Designing a nanobody against a putative phage metallopeptidase

The target is a putative phage metallopeptidase domain-containing protein. Its site is a largely hydrophobic surface made of strands, loops and a helix.

Target sequence: MIRYELAEDIGSEIKEIIHKLELAHIDGTRVACVRSRGSASRRTLARCHGFPKIMQLALQMKPHYIIEIISEQFDKLGKEEQTKVLIHELMHIPHSFGGGFRSHRPYVTRKKVEKMYKKFLQAG

Starting nanobody (VHH): QLQLVESGGGLVQAGGSMRLSCAASGSIAIDLMGWHRQAPGKQRELVAAIYFGIPGYDDSVKGRFTISRDNTKNTVYLQMNSLKVEDTAVYYCARLSPEDPDNWYWGQGTQVTVSS

In silico complex, binder last:
């Protein structure tokens, strides 16, 4: 059984990344971060979840994004790679911020993630 | 099979407060959980929902109702303050699966009656 909990530490780093990388299209107050344990995935470090349309339409809420960290895989990484994983997940969020996702190609590549990480370090 | 059991309803005077609870038979941590209500002669309406700790409210209850969830107890709460006579309804807890509408689950309901 997969278990979930809020990940305030990841949320704080996400906000720092958004700020330092000047990702103006991402509203950090509408990005929630959770951790999971008990995932069967051996390849997945993180997932981005969409926001249910029923909440947006029936309750007139603005779009949100949920970033899930797969703890068994993510916690094995050093800090540099953890930050790159978070940058990778943020790059899936389109400029419209409408609740959908960008595909990996051509929008999310290793080269682009490395470039963004270097920018993150220089800002700080 | 997921089971939802509501509790906490009853009679309350206008202006009063009441807390509803919804105990789930299994994990609801990743589920969209909601409270609906149905007043006599009206259709069932969604009044509050929560997804990964993100709450949402219908305009008729904003500022008065608070939805929350305790994942360690698999329980969803609805705190209702400043109750009005028009809040009188049967309140239903639901699991709303956005990817599979055939997987919506409902509790049996709990009556809330607000007297003037």
């Amino acid at each position: 059984m997969i278990r979930y909990e809020l990940a305030e530490d990841i949320g704080s780093e996400i906000k720092e990344i958004i700020h330092k990388l000047e990702l103006a299209h991402i509203d950090g107050t509408r990005v929630a971060c959770v951790r999971s344990r008990g995932s069967a995935s051996r390849r997945t470090l993180a997932r981005c979840h969409g926001f249910p349309k029923i909440m947006q339409l029936a309750l007139q809420m603005k779009p949100h994004y949920i970033i899930e960290i797969i703890s068994e895989q993510f916690d094995k990484l050093g800090k540099e790679e953890q930050t790159k994983v978070l940058i990778h997940e943020l790059m899936h969020i389109p400029h419209s911020f409408g609740g959908g996702f960008r595909s990996h190609r051509p929008y999310v590549t290793r080269k682009k993630v490395e470039k963004m990480y270097k920018k993150f370090l220089q800002a700080g | 099979q997921l089971q939802l059991v509501e509790s906490g309803g009853g009679l309350v005077q206008a202006g009063g407060s009441m807390r509803l609870s919804c105990a789930a038979s299994g994990s609801i941590a990743i589920d969209l959980m909601g409270w609906h209500r149905q007043a006599p002669g009206k259709q069932r309406e969604l009044v509050a929902a929560i997804y990964f700790g993100i709450p949402g409210y219908d305009d008729s209850v904003k500022g008065r109702f608070t939805i929350s969830r305790d994942n360690t107890k698999n329980t969803v709460y609805l705190q209702m303050n400043s109750l009005k006579v028009e809040d009188t309804a049967v309140y239903y807890c639901a699991r709303l699966s956005p990817e599979d509408p055939d997987n919506w689950y409902w509790g049996q309901g709990t009556q809330v009656t607000v007297s003037s």

Numbering is sequential along each chain, not by an antibody scheme. Every structure here is a computed model, and every binding outcome is a prediction from those models rather than a measurement.

Initially, the binder's CDR1 meets target Y4, P52 and M55, its CDR2 covers the strands around target I66, and its W104 in CDR3 rests on the target's helix. Each design mutates the baseline, meaning the best design so far.

1. Problem: What do L32I in CDR1 and F52M in CDR2 do to the starting nanobody? Solution: Predicted affinity decreases sharply. Binder L32 originally lies against target P52 and M55, and binder F52 against target Y4, V34 and I66. The mutant cannot be placed reliably, and either mutation could be responsible. The baseline stays.

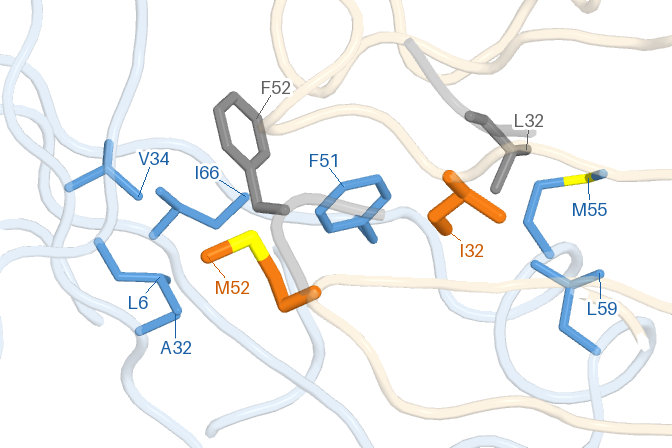
F52M and L32I near target V34, M55 and I66, with old side chains gray, new ones orange and target residues blue. These views use one predicted model apiece and draw its polar contacts as dashes; some don't hold up in repeat predictions, and the text doesn't count them.

2. Problem: How do Y51F in CDR2 and L96E in CDR3 fare? Solution: The design ranks far worse and is dropped. In the baseline, binder Y51 contacts target P52 and I66, while binder L96 grazes target I54. Losing a hydroxyl or bringing charge near a nonpolar helix face might hurt, but there is no dependable pose to check.

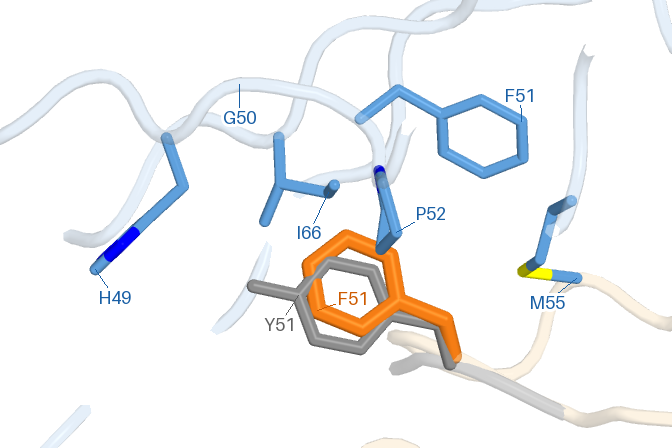
Y51F laid onto the earlier pose, beside target P52, M55 and I66.

3. Problem: What happens with Y51W alone? Solution: Predicted affinity increases, and this becomes the baseline. Tryptophan keeps tyrosine's contacts with target P52 and I66 and adds H49, G50, F51, M55, H64 and Y65. Its larger ring system probably fills the space between loop and strands more completely. That apparently outweighs binder I54 leaving target F51 and binder P98 leaving target P52.

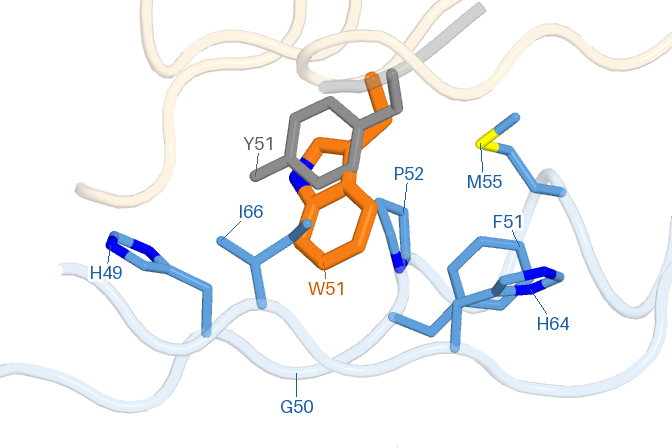
Y51W among target H49, G50, F51, P52, M55, H64 and I66.

4. Problem: What follows from A29Q, I30R and L32Y, all in CDR1? Solution: The design ranks far worse, so the baseline holds. Binder A29 and I30 normally meet target Y4, and binder L32 meets target P52 and M55. Larger, more polar side chains may crowd these surfaces, though the mutant yields no trustworthy pose to confirm it.

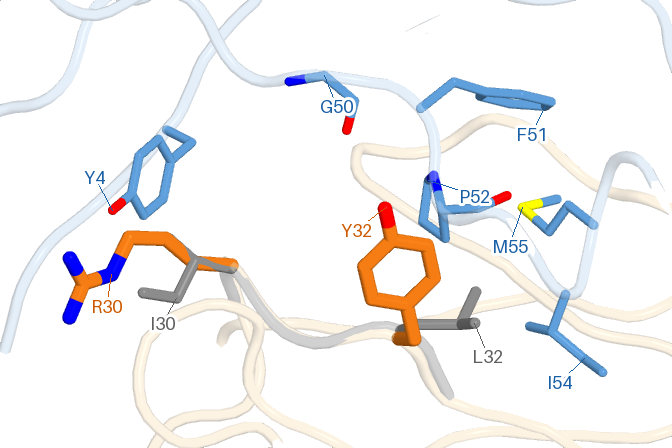
L32Y and I30R laid onto the earlier pose, near target Y4, P52 and M55.

5. Problem: How does S27E in CDR1 compare? Solution: It ranks worse and is set aside. Serine only brushes target M1, and glutamate likewise brushes M1 and I2, while binder W51 loses target Y65. The added charge seems to earn no firm contact in this setting.

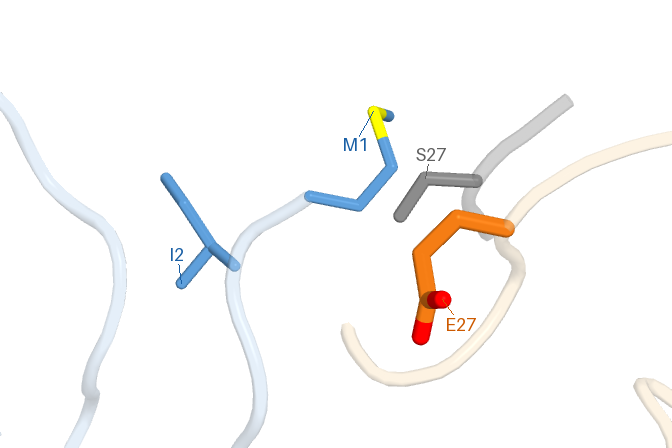
S27E beside target M1 and I2.

6. Problem: What is the effect of W51F and P55T in CDR2? Solution: Predicted affinity decreases greatly, and neither is kept. Binder P55 has only glancing contact with target M55 and M61, whereas binder W51 is extensively packed. The smaller ring is a plausible cause, but replacing proline could also loosen the loop, and the mutant's placement is uncertain.

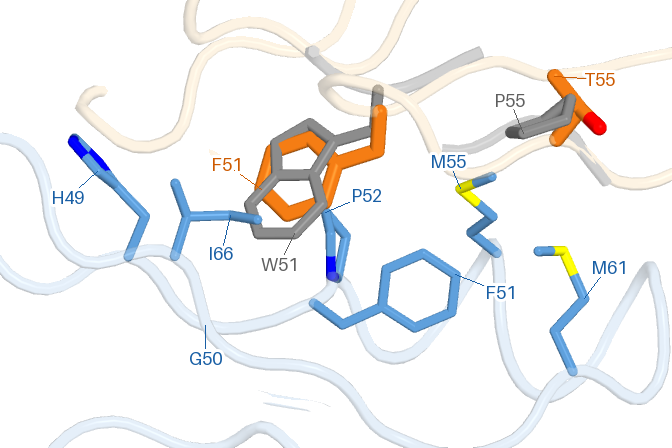
W51F and P55T near target H49, P52, M55, M61 and I66.

7. Problem: Where does Y57I in CDR2 rank? Solution: About level with the baseline, which is retained. Both side chains merely skim target L59, suggesting that the aromatic ring contributes little at this edge.

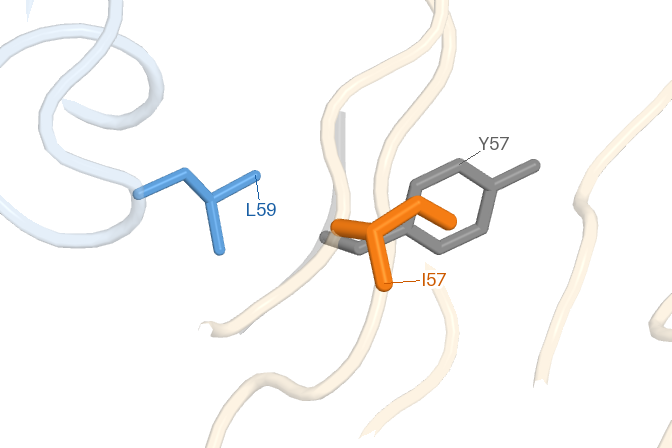
Y57I beside target L59.

8. Problem: What comes of pairing L32V with F52W? Solution: The design ranks better, and both mutations carry forward. Valine preserves leucine's contacts with target P52 and M55. Binder F52, which in this baseline lies on target H49 and I66, gives way to a tryptophan that also reaches Y4 and V34. Binder L96 settles against target I54 too. Broader aromatic coverage of the strands may explain the gain, though neither mutation is tested alone.

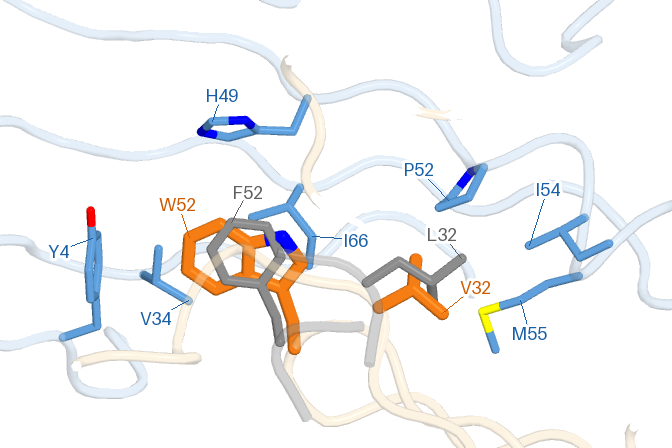
F52W and L32V with target Y4, V34, H49, P52, M55 and I66.

9. Problem: How does the baseline respond to S27E, P55T and W104I? Solution: Predicted affinity decreases steeply, and the design is discarded. Beforehand, binder S27 has no stable partner, binder P55 is peripheral, and binder W104 leans on target I54. Losing that aromatic contact could matter, but without a credible pose the cause remains open.

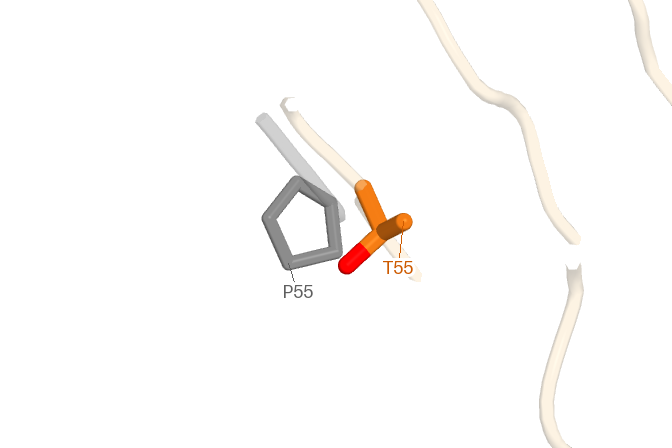
P55T, with no target residue close enough to be drawn.

10. Problem: What about I30T, V32L and W51Y together? Solution: The design ranks worse, leaving the baseline unchanged. Binder T30 still meets target Y4, and binder L32 still meets target P52 and M55, but tyrosine retains only target P52 and I66 from tryptophan's footprint. Binder I54 gains target A32, F51 and I66, while binder L96 loses target I54. The smaller ring is the likeliest cause, since it reverses design 3.

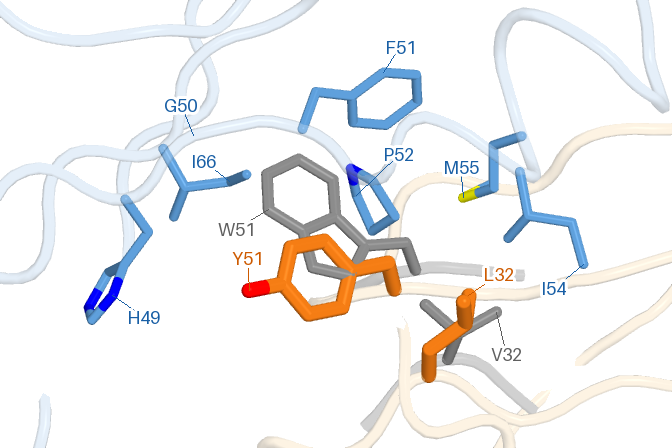
W51Y and V32L near target H49, P52, M55 and I66.

11. Problem: What results from S27E with the CDR2 mutations G53V and P55T? Solution: Predicted affinity is essentially unchanged, and the baseline stands. Binder E27 and V53 reach target M1 and L6 respectively, where their predecessors have no lasting contact, and binder T55 stays peripheral. Binder W52 adds target E68 and binder I54 adds target I66, but binder W51 loses target H64 and Y65. The gains and losses may cancel.

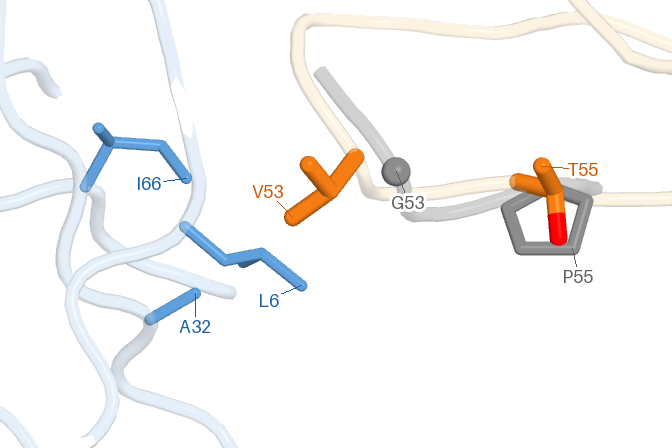
G53V and P55T with target L6, A32 and I66.

12. Problem: How do W51T and W52M perform? Solution: The pair ranks far worse and is not adopted. The two tryptophans together span the target from Y4 and V34 to P52 and M55. Threonine and methionine probably cannot replace those broad, flat surfaces, and no convincing complex emerges.

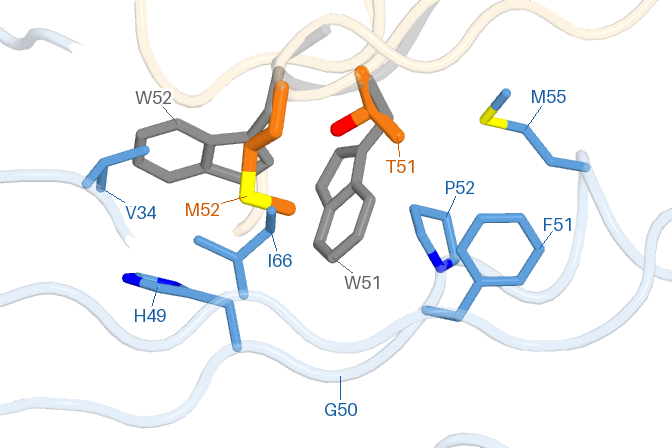
W51T and W52M laid onto the earlier pose, near target V34, H49, P52 and I66.

13. Problem: What do I30G, W51F and I54L do in combination? Solution: They bring a large decrease in predicted affinity, and the baseline remains. They alter the binder's contact with target Y4, its central ring and its contact with target H64, respectively. Phenylalanine at 51 again accompanies an unresolved pose, but its share of the loss cannot be separated.

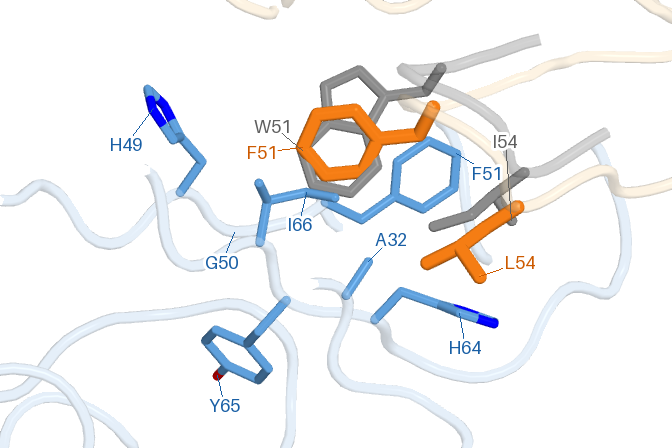
W51F and I54L among target A32, H49, F51, H64 and I66.

14. Problem: Where do S27E, I30G and G53V leave the design? Solution: It ranks better and becomes the baseline. Binder G30 gives up isoleucine's contact with target Y4, but two previously unengaged positions join in: binder E27 lies against target M1 and I2 and hydrogen-bonds to the I2 backbone, and binder V53 meets target Y4 and V34. Binder A29 gains target I2, and binder W52 gains target E68 and a hydrogen bond from its own backbone to target Y4. Binder W51 loses target H64. Since S27E and G53V bring no gain in design 11, glycine may give them room to settle, although that design also carries P55T.

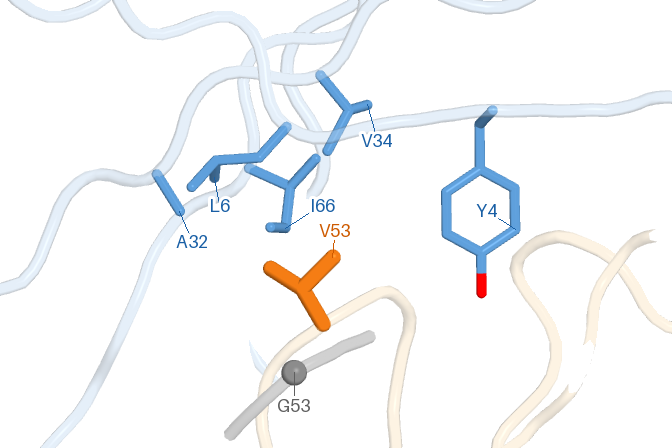
G53V beside target Y4, L6 and V34.

15. Problem: What happens with V32I in CDR1 and G56S in CDR2? Solution: Predicted affinity decreases markedly, so both are dropped. Binder V32 sits on target P52 and M55, and binder G56 lightly touches target M55, L59 and M61. Added bulk may fit poorly here, or the loop may need glycine's flexibility; the modelled complex is too uncertain to tell.

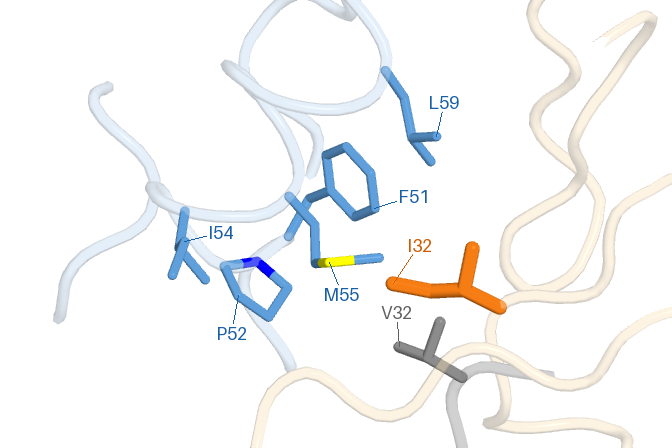
V32I near target F51, P52, I54, M55 and L59.

16. Problem: How do A29S and W51F compare with the baseline? Solution: They rank far worse and are not kept. Binder S29 holds target Y4 but loses I2, and binder E27 loses both its packing and its hydrogen bond with target I2. Phenylalanine retains target F51, P52, M55 and I66 but misses H49, G50 and Y65. Both regions lose contacts, so both mutations may contribute.

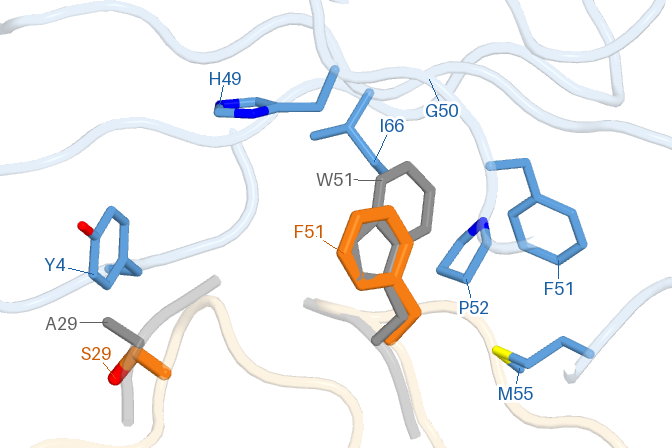
W51F and A29S with target Y4, H49, G50, P52 and I66.

The best overall is design 14, which carries S27E, I30G, L32V, Y51W, F52W and G53V. It ranks far better than the start, and its interface is predicted with confidence.

Final sequence: QLQLVESGGGLVQAGGSMRLSCAASGEIAGDVMGWHRQAPGKQRELVAAIWWVIPGYDDSVKGRFTISRDNTKNTVYLQMNSLKVEDTAVYYCARLSPEDPDNWYWGQGTQVTVSS

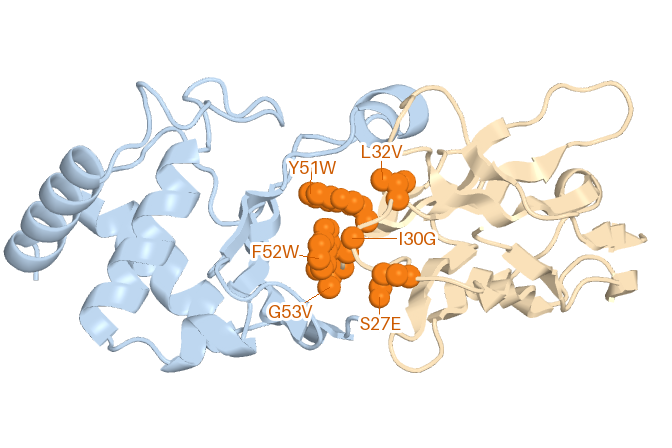
The final complex, with the target pale blue, the binder pale orange and side chains that differ from the start as orange spheres.

The predictions favor large aromatic side chains at the center of CDR2. Tryptophan at binder position 51, against target H49 through P52, M55 and I66, has the clearest support. A second tryptophan at 52 covers the strands around target V34 and is favored together with a compact valine at 32.

Near the target's N-terminus, the predictions favor binder E27, G30 and V53 as a set, with A29 retained, giving packing and hydrogen bonds around target I2 and Y4. Binder framework residues R69 and N71 also hydrogen-bond to target Y4, while nonpolar binder L46, A49 and W104 cover the helix. Binder position 57 appears more tolerant.

The predictions argue against smaller side chains at binder position 51 and against S27E on its own. Isoleucine or tyrosine at 32, methionine at 52 and replacement of W104 also warrant caution, though each appears only alongside other mutations in designs that rank far worse.